Researcher: The target is a GDSL esterase/lipase from Pentapetalae, possibly just one domain: MDDTHDLWGEGARRIVVGGLPPMGCLPGVITLNSPNEFQPRGCIDKYNSAARDYNKLLQSQLVSMQSGLANFGARIAYVDLYGPVMELIREPTKFGLKEIFKGCCGTGYLEVTFLCNPLSYVCPDANKYMFWDSIHPTEKTYSYVFDTLHPILDFLLKP

The starting nanobody, numbered sequentially along its chain, is: QVQLQESGGGLVQAGGSLRLSCTASGRTYGIIGMGWFRQAPGKEREFVATVRVLGELKDYADSVKGRFTISRDNAKNTVYLQMNSLKPEDTAVYYCAAKSPDRRSGEDYAQYWGQGTQVTVSS

Predicted structure:
Amino acid sequence: MDDTHDLWGEGARRIVVGGLPPMGCLPGVITLNSPNEFQPRGCIDKYNSAARDYNKLLQSQLVSMQSGLANFGARIAYVDLYGPVMELIREPTKFGLKEIFKGCCGTGYLEVTFLCNPLSYVCPDANKYMFWDSIHPTEKTYSYVFDTLHPILDFLLKP
Amino acid sequence: QVQLQESGGGLVQAGGSLRLSCTASGRTYGIIGMGWFRQAPGKEREFVATVRVLGELKDYADSVKGRFTISRDNAKNTVYLQMNSLKPEDTAVYYCAAKSPDRRSGEDYAQYWGQGTQVTVSS
């Protein structure tokens, strides 16, 4: 191990930047953008396309920033949130999910944190749901996404 | 626990107009959409028009676009279907539908139906 000031110089600048998830698959976005409530729910393509475009531009900008900051010992990592979330949506039964387009709290179509109160209906098993409410993932969904981060965190924390 | 009552059906000549209404009663506070379906004798019930409560977006079956207009009276929990340029092919029982939380389960939206109103378009 070198002198402590060398470790300080190398290890002090670790930055993680997460991209957008598939925004068109949020239950609230589906509800507000589906003109016919009597048809099956599905992701809203234009919002997913916008998220992919934003993430592509973000990644390009992070590469430029990394190049400019390399002399200062900075390490920037991009976290893909879009891919893992879309995998759950494409293959929900593989991951033990029964409901991916509505939340566990209330009806799951429009509820947000403050509309989920002690009097609200809560689904029997949140572990079968991708979303807690109309915009927030369940703990199971968070846990899966965080498990995909291990290689990125391992890379960032290496000397 | 939503009850739907249709009115305004009847007999009309081809080219004529009718206006259907549907009033929701009971537990109406959670309704997110109302609409119309129809069923001709010997056929499956088919979608006609819907209006979303939030944002008031509208959707129509291709067969009625430009001829039918759905609208909603926010104060009365009432949806209307203005049917213009009626054709004999529009002859059917018209059913009002609403999508609202199911009180028994609480976890899902359910579709509620009226008893239907007959529309007959003569040649």

Where does it sit?

Modeller: Mainly on target residues Ile30 to Phe38, a helix running into a loop, and on loops carrying target Lys102, Thr107, Tyr109 and Leu110. Nothing here was made or measured; structures and binding effects are all predictions. Each round edits the best design so far, the parent sequence.

Researcher: The first round combines Gly33Ser, Gly35His, Leu57Val and Asp108Asn. The CDR1 glycines graze target Phe38, Leu57 rests on target Pro35, and Asp108 skims target Lys102. Does this undermine the parent's predicted binding?

Modeller: Yes, it does. No reliable pose emerges, and no single edit can be blamed.

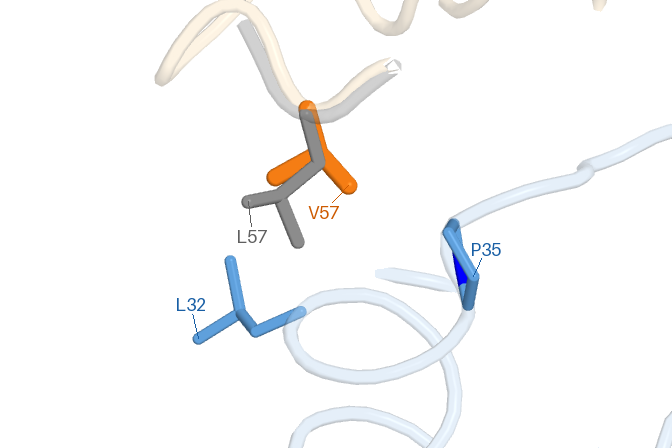
Leu57Val overlaid on the earlier pose near target Leu32 and Pro35, with the old side chain gray, the new orange and the target blue. Dashes in these pictures mark polar contacts in a single prediction; the text goes by what most predictions agree on, which may be fewer bonds.

Researcher: Leu54 in CDR2 lies against target Leu110. Say whether Leu54Phe raises predicted binding.

Modeller: It doesn't; binding is about flat. The ring only brushes that leucine, so extra bulk seems to add nothing. Leu54 stays.

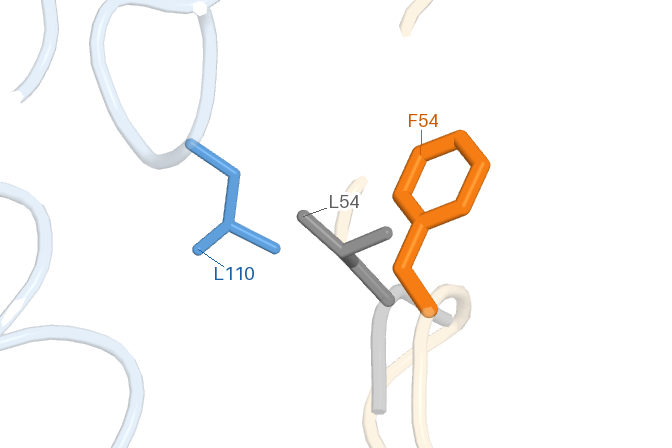
Leu54Phe beside target Leu110, with the old binder overlaid on the new pose.

Researcher: Pro101 in CDR3 touches target Thr107. Tell me what Pro101His does to modelled affinity.

Modeller: Leaves it about unchanged. Histidine makes the same contact, and proline stays.

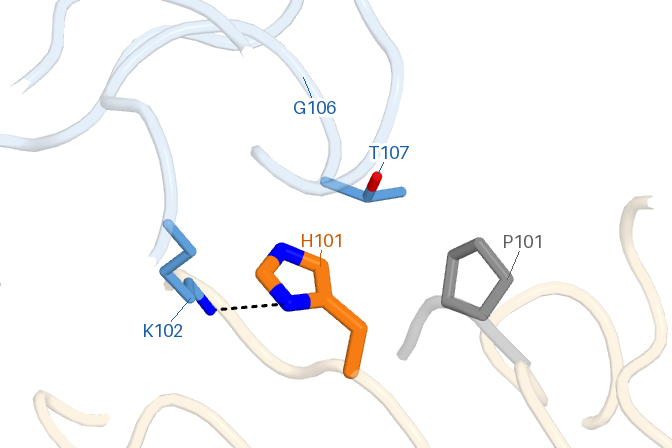
Pro101His with target Lys102, Gly106 and Thr107.

Researcher: The backbone of CDR3's Glu107 hydrogen-bonds to target Lys102. Could Glu107Asn weaken the interaction?

Modeller: Unlikely; it is predicted to strengthen it. Asparagine keeps that bond, adds others to target Tyr129 and the backbone of target Cys104 and Gly106, and touches target Cys123. Its amide can donate hydrogen bonds, which probably suits this loop better than a carboxylate. It joins the parent sequence.

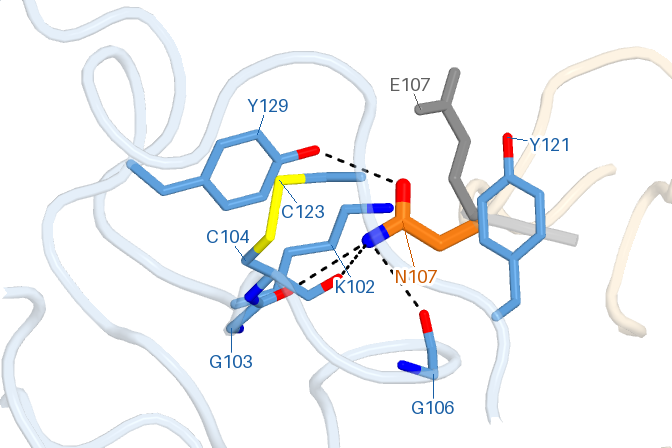
Glu107Asn among target Lys102, Cys104, Gly106, Cys123 and Tyr129.

Researcher: Arg52 in CDR2 bonds to the backbone of target Thr31 and Leu32 and leans on target Glu37. Does Arg52Lys undermine that?

Modeller: No, the prediction improves, and the edit is kept. Lysine bonds to the backbone of target Thr31 and Ser34 and forms a salt bridge with target Glu37. Its compact charged tip may fit better there, although Asn107 loses two bonds to the target backbone.

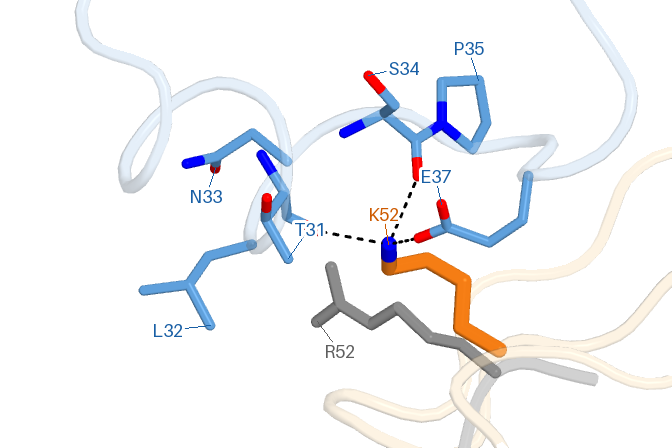
Arg52Lys with target Thr31, Leu32, Ser34 and Glu37.

Researcher: Next come Gly33Tyr, Met34Arg, Asp59Leu and Ser105Thr. Gly33 and Met34 graze target Phe38, Asp59 hydrogen-bonds to target Asn36, and Ser105 has no lasting contact. Say whether these raise binding.

Modeller: They don't; predicted binding falls sharply, with no dependable pose. Leucine cannot make aspartate's side-chain bond, but crowding in CDR1 could equally be responsible.

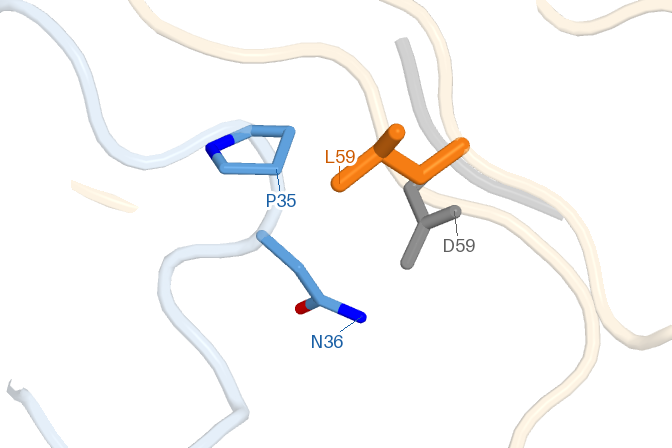
Asp59Leu overlaid on the earlier pose near target Pro35 and Asn36.

Researcher: The binder's Tyr109, in CDR3, packs against target Thr107 and Tyr109. What does Tyr109Val do to computed affinity?

Modeller: Leaves it much the same. Valine loses touch, but Pro101 reaches target Tyr109 and Arg103 bonds to the backbone of target Gly103 and Cys104, perhaps compensating. The parent keeps tyrosine.

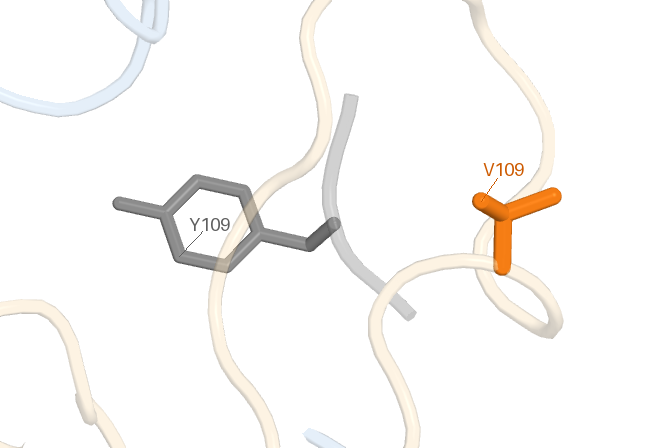
Tyr109Val, with the old binder overlaid on the new pose and no target residue near enough to draw.

Researcher: Ile32 in CDR1 sits against target Glu37 and Tyr109. Could Ile32Thr weaken the interaction?

Modeller: Yes, the model expects it to. Threonine hydrogen-bonds to the glutamate but gives up the tyrosine, suggesting that nonpolar packing is worth more here.

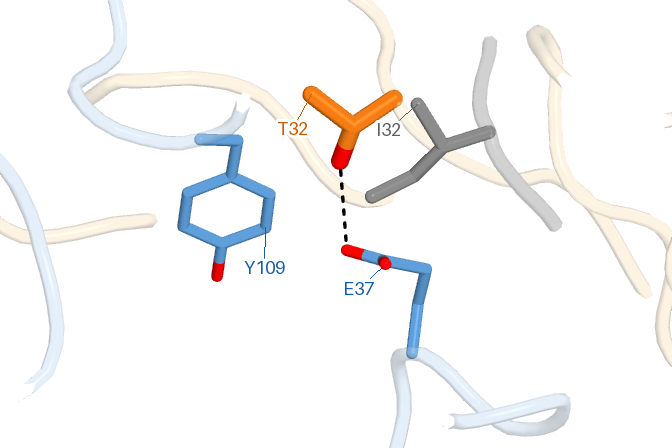
Ile32Thr with target Glu37 and Tyr109.

Researcher: Thr50 in CDR2 contacts target Asn36 and Phe38. Does Thr50Asn undermine the parent's predicted hold?

Modeller: Yes, it does. Asparagine keeps both contacts and adds a bond to the backbone of target Pro35, so the contacts don't explain the loss.

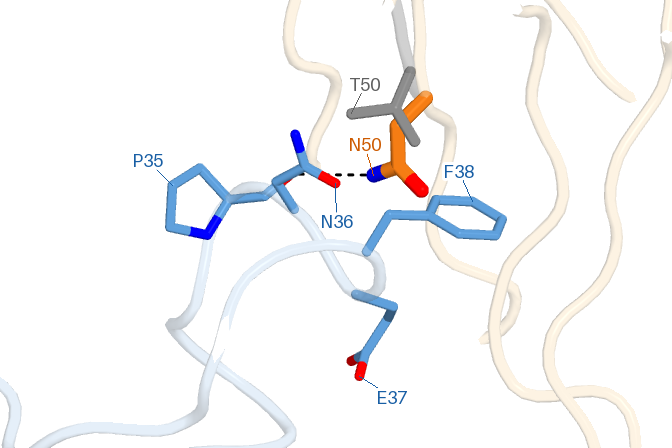
Thr50Asn with target Pro35, Asn36 and Phe38.

Researcher: Now Met34Asn, Gly35Glu, Leu54Glu and Gly106Glu. The old contacts are all faint: Met34 and Gly35 with target Phe38, Leu54 with target Leu32 and Leu110, and the binder's Gly106 with target Gly106 and Tyr121. Say whether the set raises binding.

Modeller: It doesn't; the prediction is far poorer, without a credible pose. Placing acids near nonpolar side chains may be costly, though no edit is isolated.

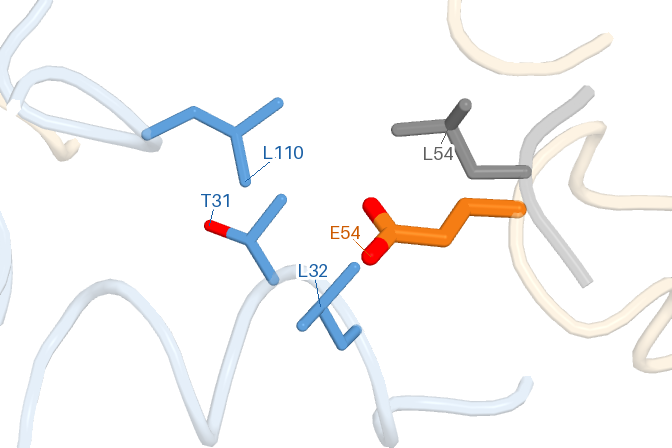
Leu54Glu overlaid on the earlier pose near target Thr31, Leu32 and Leu110.

Researcher: Take Leu57Tyr, Asp59Ser, Lys99Arg and Tyr109Phe. Leu57 touches target Asn33 and Pro35, Asp59 bonds to target Asn36, Lys99 engages target Glu37 and Phe38, and Tyr109 meets target Thr107 and Tyr109. Tell me what happens to affinity.

Modeller: It drops steeply in the prediction, and the pose becomes uncertain. Disturbing several established contacts together may be too much.

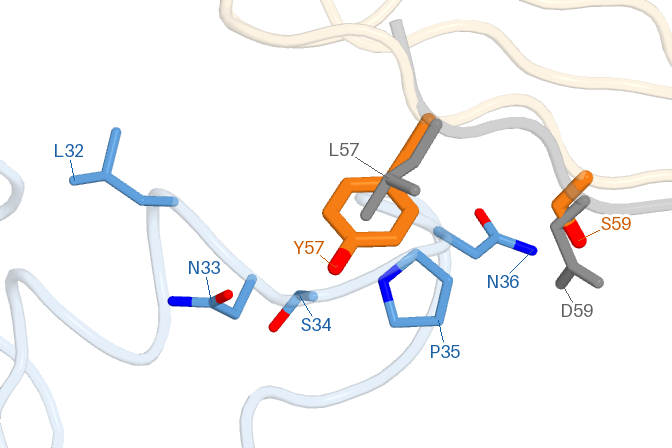
Leu57Tyr and Asp59Ser along target Leu32 to Asn36.

Researcher: Asn107 now only skims target Gly106, Thr107 and Tyr121. Could Asn107Arg weaken the interaction?

Modeller: Unlikely; predicted binding stays similar. Arginine bonds to target Tyr129 and the backbone of target Cys104 and Gly106, but its positive charge near target Lys102 may cancel the benefit. Asparagine remains.

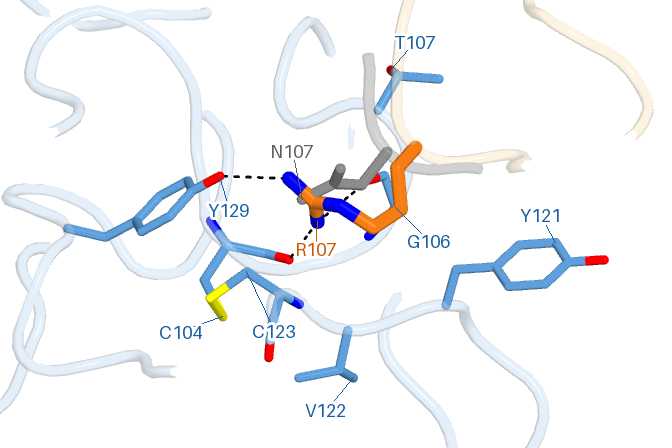
Asn107Arg with target Cys104, Gly106, Tyr121 and Tyr129.

Researcher: Gly35 makes only glancing contact with target Phe38. Does Gly35Ser alone undermine modelled binding?

Modeller: Yes, severely, leaving no trustworthy pose. There may be no room for a side chain, which would also fit the losses in the rounds containing Gly35His and Gly35Glu.

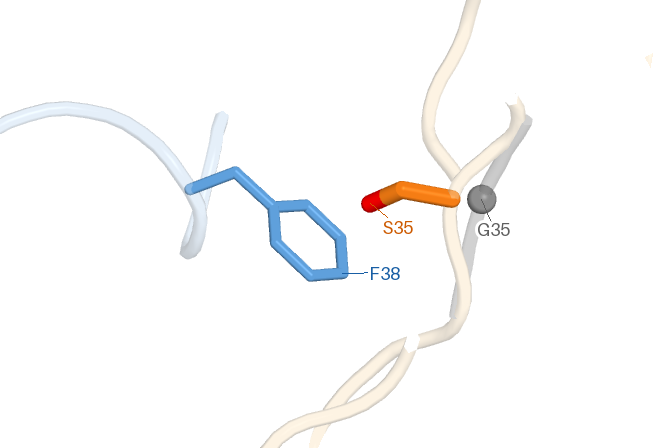
Gly35Ser overlaid on the earlier pose beside target Phe38.

Researcher: Back to Ile32, against target Glu37 and Tyr109. Say whether Ile32Leu raises predicted binding.

Modeller: It does, and it is carried forward. Leucine keeps both partners, so the contacts say little about why. Unlike threonine it stays nonpolar, and its shape may fit better than isoleucine's.

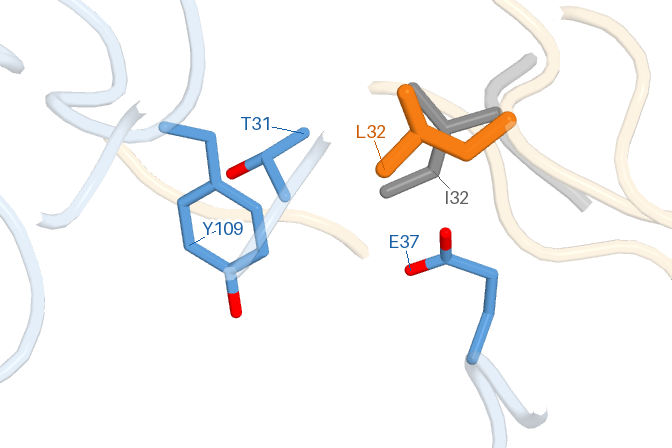
Ile32Leu with target Thr31, Glu37 and Tyr109.

Researcher: Consider Gly33Ala, Gly55Asn, Pro101Phe and Tyr109Thr. Gly33 grazes target Glu37 and Phe38, Gly55 and Pro101 currently lack stable contacts, and Tyr109 lies on target Thr107 and Tyr109. What do they do to computed affinity?

Modeller: They raise it, and all enter the parent sequence. Ala33 packs against target Glu37, and Asn55 in CDR2 bonds to the backbone of target Leu32. Phe101 covers target Thr107 and Tyr109, seemingly taking over as Thr109 withdraws. This round cannot divide the credit.

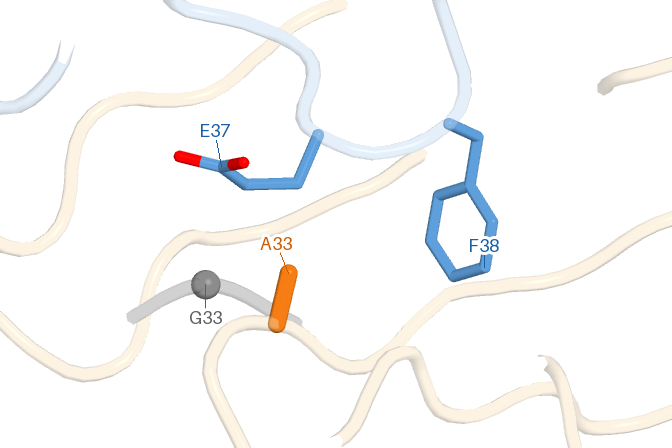
Gly33Ala beside target Glu37 and Phe38.

Researcher: Phe101Pro reverses one of those, removing the ring from target Thr107 and Tyr109. Could it weaken the interaction?

Modeller: Yes, predicted binding falls. Proline touches only the threonine, as histidine did earlier, and Asn107 loses bonds to target Lys102 and Gly106. Phenylalanine therefore helps in this background, probably by reaching the target tyrosine, and it stays.

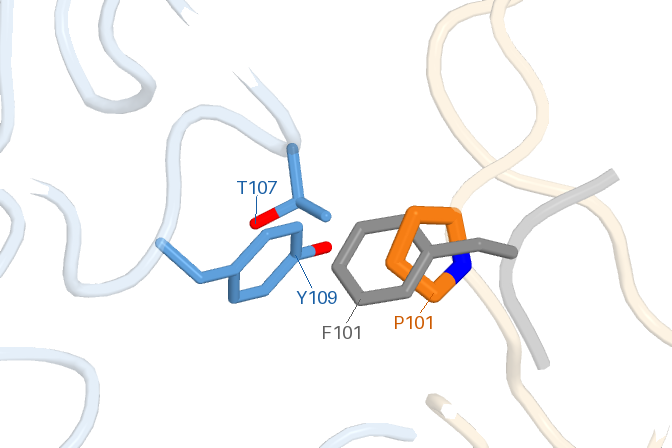
Phe101Pro with target Thr107 and Tyr109.

Researcher: Which design is best overall?

Modeller: The one carrying Ile32Leu, Gly33Ala, Arg52Lys, Gly55Asn, Pro101Phe, Glu107Asn and Tyr109Thr. It is predicted to bind far better than the start, with moderate confidence in its interface: QVQLQESGGGLVQAGGSLRLSCTASGRTYGILAMGWFRQAPGKEREFVATVKVLNELKDYADSVKGRFTISRDNAKNTVYLQMNSLKPEDTAVYYCAAKSFDRRSGNDTAQYWGQGTQVTVSS

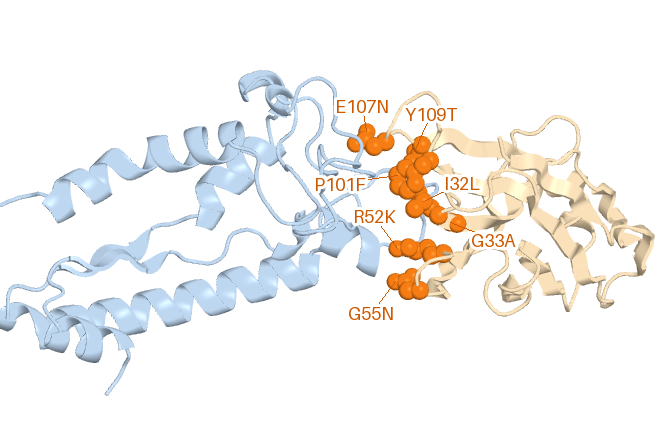
The final complex, with the target pale blue, the binder pale orange and changed side chains as orange spheres.

Researcher: So what does this target want?

Modeller: The predictions favor nonpolar packing on target Tyr109, from Leu32 and Phe101, and a lysine at binder position 52 pairing with target Glu37. At binder position 107 they favor a hydrogen-bond donor facing the loop around target Gly106, with arginine doing no better than asparagine. Target Asn36 to Phe38 stay held by Thr50, Asp59, Lys99 and the framework's Phe37 and Phe47, though of these only Thr50 was changed alone.

They argue against a side chain at binder position 35, threonine at 32, asparagine at 50, and changing several established contacts at once. An added hydrogen bond is not enough: Thr32 and Asn50 each gain one and still lower predicted binding.